Researcher: A methionine projects from a loop of the target, Campylobacter phosphoribosylglycinamide formyltransferase 2, and meets the aromatic side chains of a nanobody.

The target sequence is: MSQKVALVIGASSESVFAINEAKKAGLKVVAFDGDKDATGLKLADVSYVVDIKDPKNIIEKLMGGGTSL

The starting binder is: QWQLVESGGGLVQAGGSLRLSCTASGFTLSTFIVGWYRQTAGNEREWVALITPGGTTRYADSVKGRFTISRDNAKNTVYLQMNSLKPEDTAVYYCTALEPIRPGLYLFYWGQGTPVTVSS

How do they fit together?

Modeller: The structures and binding effects are all predictions, not measurements, and may be mistaken. That methionine, target M63, lies against binder Y37, W47 and F108. Nearby, binder G104, Y106 and F108 in CDR3 and framework W110 form backbone hydrogen bonds along a target strand, with I9, L7, V5 and Q3 respectively. Numbering is sequential along each chain.

Researcher: Suppose Y109->N enters CDR3. What happens to binding?

Modeller: It is predicted to weaken. Asparagine still touches target K4, but binder W2 loses target S2, Q3 and K4. The tyrosine ring may hold W2 in place.

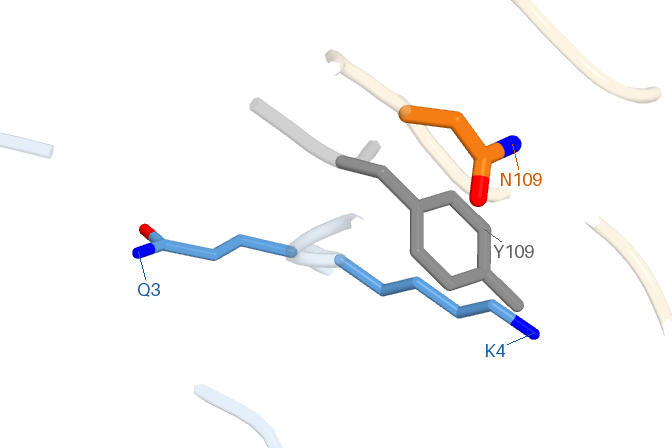
Y109->N beside target Q3 and K4, with the old side chain gray, the new one orange and target residues blue. These views use one predicted model apiece and draw its polar contacts as dashes; a bond that most other predictions lack is treated as absent in the text.

Researcher: Is P103->V in CDR3 bad news for binding?

Modeller: Neither good nor bad, as modelled. Neither residue steadily contacts the target, and losing the backbone bond between binder W47 and target M63 has no evident cost.

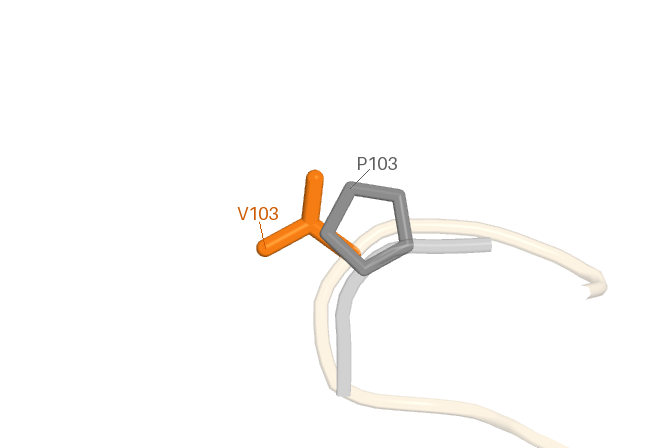
P103->V, with no target residue close enough to draw.

Researcher: What is the net effect of L107->F in CDR3?

Modeller: No net effect is predicted. Phenylalanine keeps target A6 and adds K4 and L27, while binder W47 loses its backbone bond. Touching more residues need not improve a design.

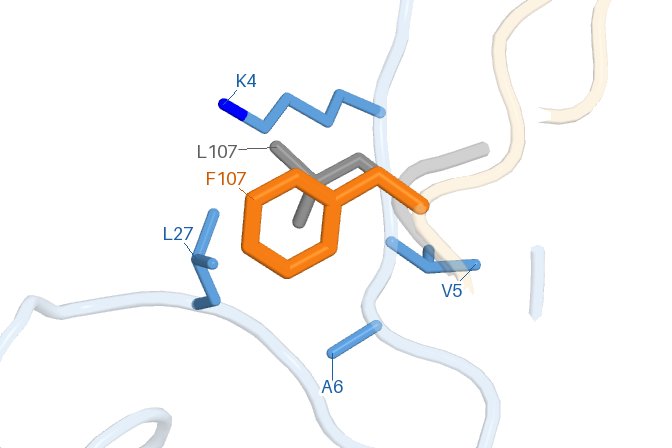
L107->F with target K4, V5, A6 and L27.

Researcher: Suppose CDR3 takes F108->L. What happens?

Modeller: Binding is expected to weaken. Leucine retains the backbone bond to target V5 and contact with L7, but loses packing against V5, M63 and L69. Binder W110 also loses target K4 and V5. The larger ring probably fills this hydrophobic patch better.

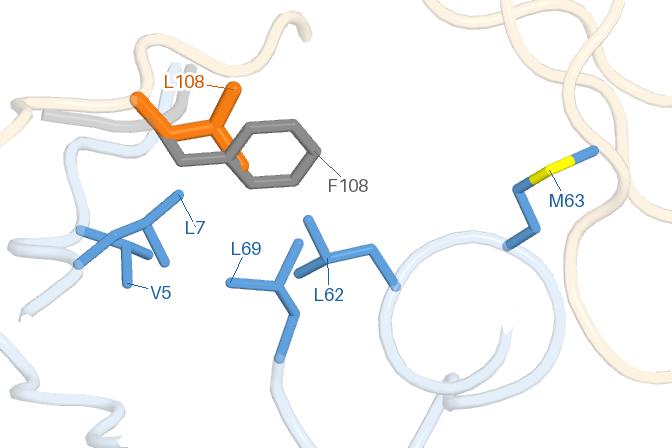
F108->L among target V5, L7, L62, M63 and L69.

Researcher: Is Y106->S in CDR3 bad news?

Modeller: Neither good nor bad, by prediction. Serine gives up packing against target I9 but preserves the backbone bond to L7, suggesting that this ring is dispensable.

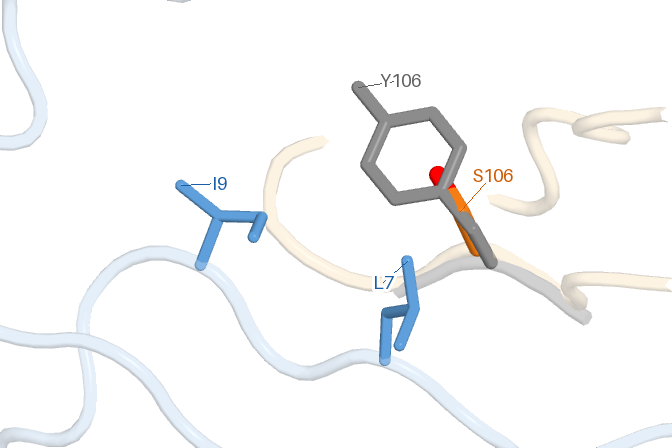
Y106->S beside target L7 and I9.

Researcher: What is the net effect of L107->I?

Modeller: A predicted gain in binding, so this mutant becomes the parent sequence. Isoleucine keeps target A6 and adds K4, while binder W47 loses its backbone bond. Phenylalanine reaches target K4 too, so contacts alone don't explain the gain. Branching at the beta carbon may favor the extended backbone needed for strand pairing.

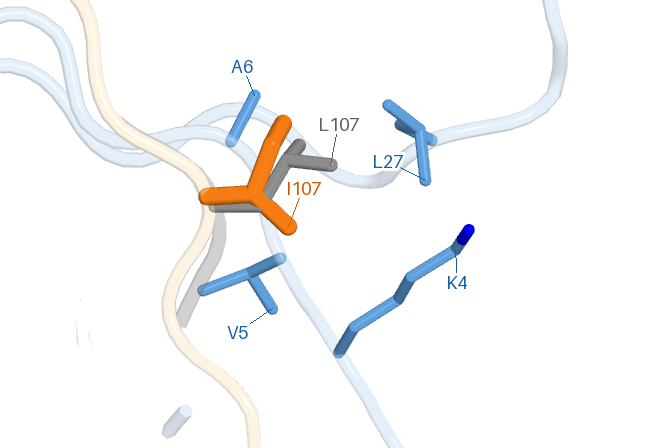
L107->I with target K4, V5, A6 and L27.

Researcher: Suppose L98->T is introduced into CDR3. What follows?

Modeller: Predicted binding weakens greatly. Leucine only grazes target L7, and threonine only grazes M63, but binder W47 loses target I59 and binder W110 loses target K4. Leucine may support the binder's surface in a way the smaller, polar threonine cannot.

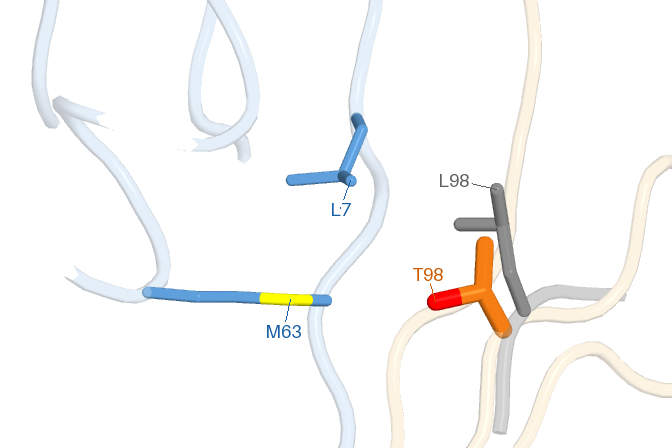
L98->T near target L7 and M63.

Researcher: Is I107->E bad news?

Modeller: Yes, very bad news for predicted binding. Isoleucine rests against target K4 and A6, whereas this mutant has no reliably modelled placement. A charge probably suits that nonpolar contact poorly, despite the nearby lysine.

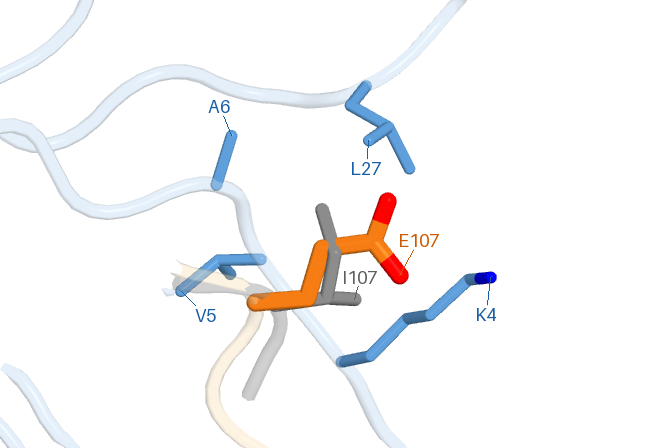
I107->E with target K4, V5, A6 and L27.

Researcher: What is the net effect of L105->I in CDR3?

Modeller: Essentially none is predicted. Leucine brushes target L7, V8 and A18. Isoleucine sits more firmly against the latter two, without apparent benefit.

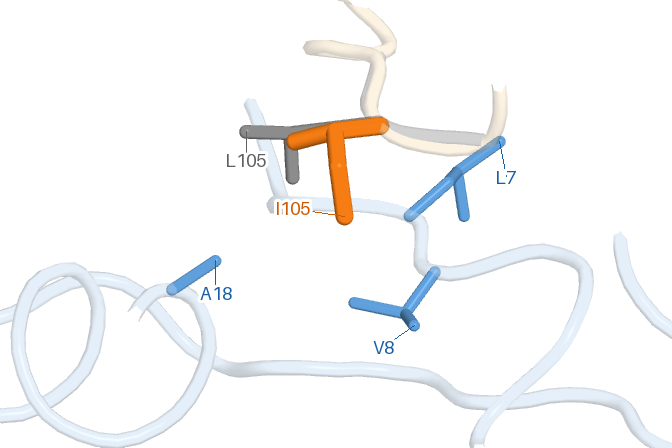
L105->I near target L7, V8 and A18.

Researcher: Suppose the replacement is F108->H. How does binding respond?

Modeller: It is expected to weaken. Histidine keeps the backbone bond and target L7 and L69, but stops packing against V5 and M63. Framework contacts rearrange, with binder Y37 and W47 gaining hydrogen bonds to the target loop. A smaller, polar ring seems a poorer match for this greasy patch.

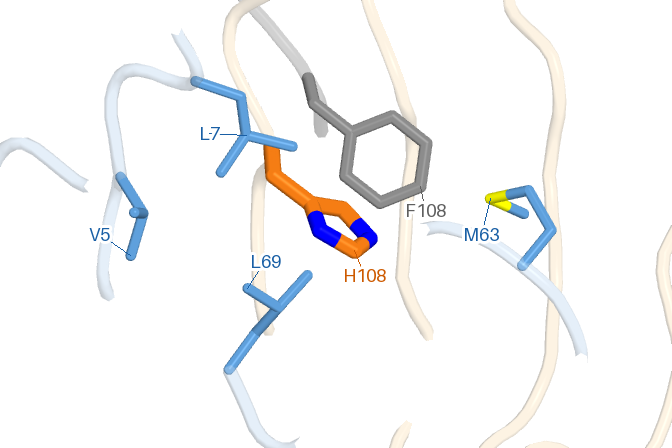
F108->H among target V5, L7, M63 and L69.

Researcher: Is F108->R bad news?

Modeller: Yes, predicted binding falls. Arginine keeps the bond to target V5 and adds one to the backbone of L62, but all of phenylalanine's packing disappears, and surrounding contacts reshuffle. New polar bonds apparently cannot replace the hydrophobic ring.

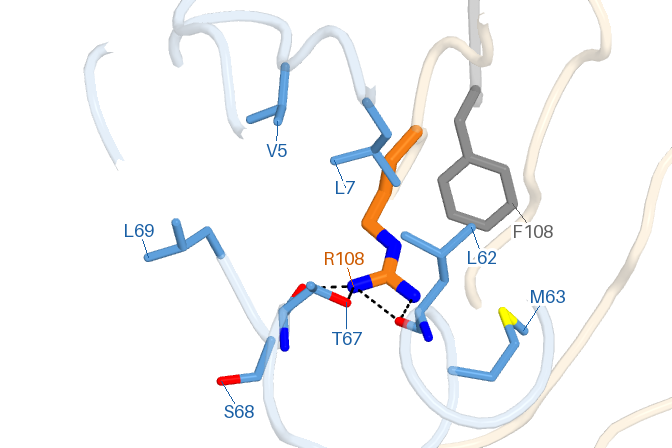
F108->R among target V5, L7, L62, M63 and L69.

Researcher: What is the net effect of R102->I in CDR3?

Modeller: No net effect, as computed. Arginine merely skims target A18 and isoleucine makes no lasting contact, so little seems at stake.

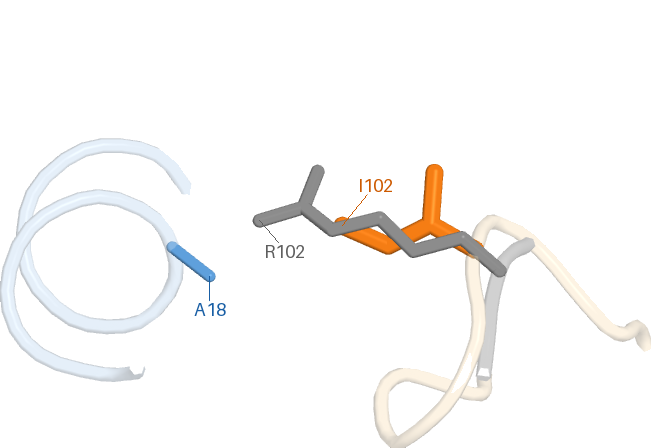
R102->I near target A18.

Researcher: Suppose CDR3 receives G104->W. What happens?

Modeller: Modelled binding weakens. The backbone bond to target I9 survives, but tryptophan adds no packing and the binder shifts. Target M63 trades binder Y37 for L50, while binder W47 and W110 lose target I59 and K4 respectively. The ring may be too bulky here.

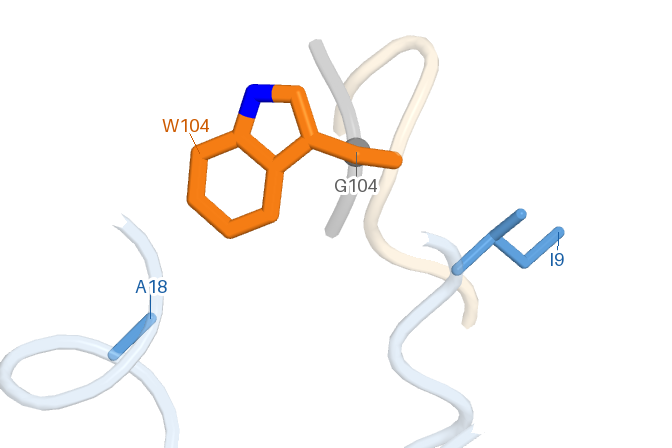
G104->W beside target I9 and A18.

Researcher: Is Y109->N bad news now that the parent sequence carries I107?

Modeller: Yes, the predicted loss is large. The binder shifts, asparagine scarcely reaches target K4, and binder W2 again loses its contacts, although Y37 picks up target L69. This fits tyrosine bracing that end of the interface.

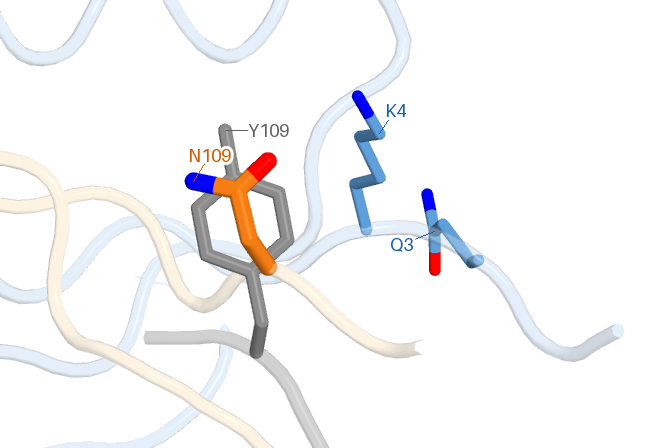
Y109->N beside target Q3 and K4.

Researcher: What is the net effect of Y109->E?

Modeller: A large predicted loss. Glutamate might seem a natural partner for target K4, yet no dependable arrangement of the complex emerges. Tyrosine's packing, perhaps along the lysine's hydrocarbon stem, appears more useful than an opposite charge.

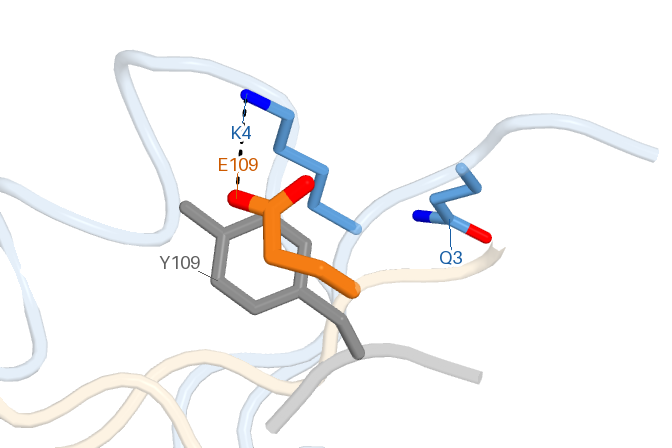
Y109->E beside target Q3 and K4.

Researcher: Suppose G104->A is introduced. What happens to binding?

Modeller: It is predicted to improve, and A104 joins I107 in the parent sequence. The backbone bond to target I9 remains, while binder Y37 gains a hydrogen bond to the backbone of target I59 and contact with L62. Alanine adds no packing itself, so it may act by restricting a flexible backbone.

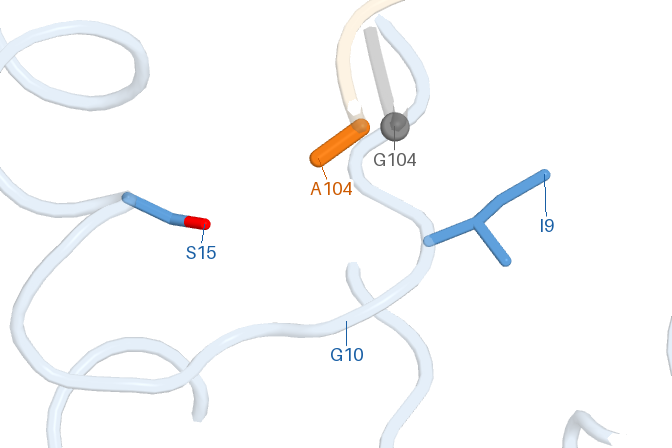
G104->A with target I9, G10 and S15.

Researcher: Is I107->T bad news?

Modeller: Yes, predicted binding drops sharply. Threonine keeps target K4 but loses A6. Binder Y37 loses its new contacts, though T96 gains target M63. Threonine is also beta-branched, so hydrophobic bulk appears necessary as well.

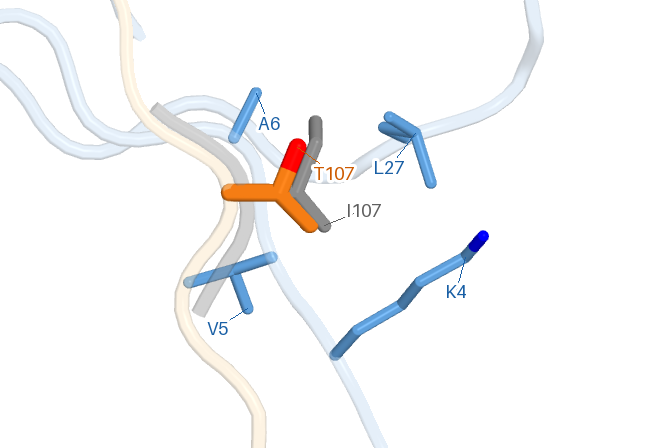
I107->T with target K4, V5, A6 and L27.

Researcher: What is the net effect of A104->V?

Modeller: A net loss in predicted binding. Valine keeps the backbone bond and adds packing against target I9, but binder Y37 loses target I59 and L62. Together with the tryptophan mutant, this suggests room for little beyond a methyl group.

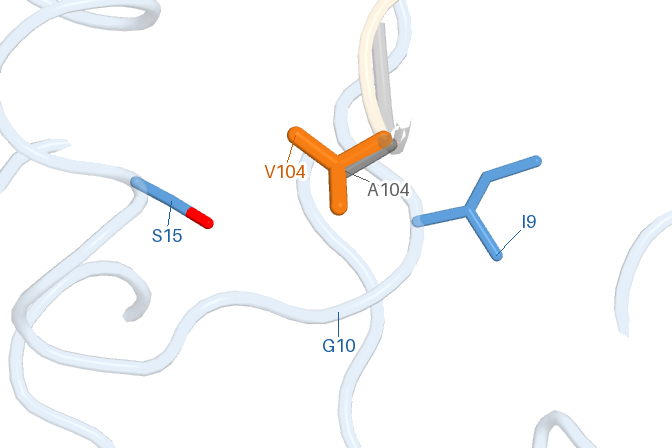
A104->V with target I9, G10 and S15.

Researcher: Which design is best overall?

Modeller: The one carrying L107->I and G104->A. It is predicted to bind better than the start, with moderate confidence in its interface.

Its sequence is: QWQLVESGGGLVQAGGSLRLSCTASGFTLSTFIVGWYRQTAGNEREWVALITPGGTTRYADSVKGRFTISRDNAKNTVYLQMNSLKPEDTAVYYCTALEPIRPALYIFYWGQGTPVTVSS

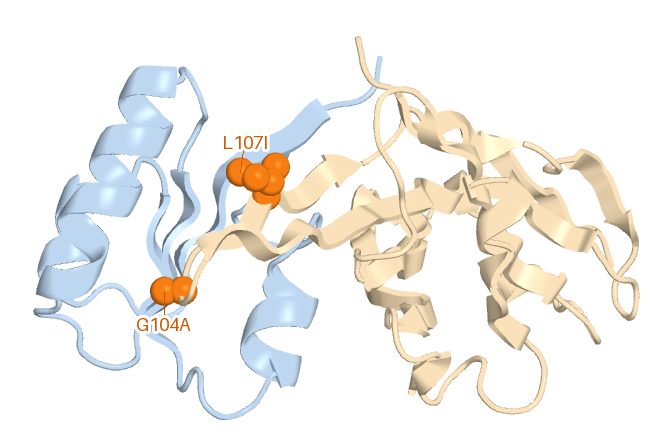
The final complex, with the target pale blue, the binder pale orange, and the side chains from G104->A and L107->I as orange spheres.

Researcher: What does this target want from a binder?

Modeller: The predictions favor backbone pairing with the target strand from Q3 to I9, through binder positions 104, 106, 108 and 110, while framework residues including Y37 and W47 cover the target's I59 to M63 region.

On the binder, they favor a small alanine at 104, a hydrophobic, beta-branched isoleucine at 107, phenylalanine at 108 between the target's strand and M63, and tyrosine at 109 against target K4. Binder L98 is worth keeping despite its faint contact, whereas positions 102, 103, 105 and 106 each tolerate the one replacement tried.

They argue against anything larger than alanine at 104, threonine at 98, leucine at 108, and polar or charged replacements at 107 through 109, even where a target lysine seems to invite an acid.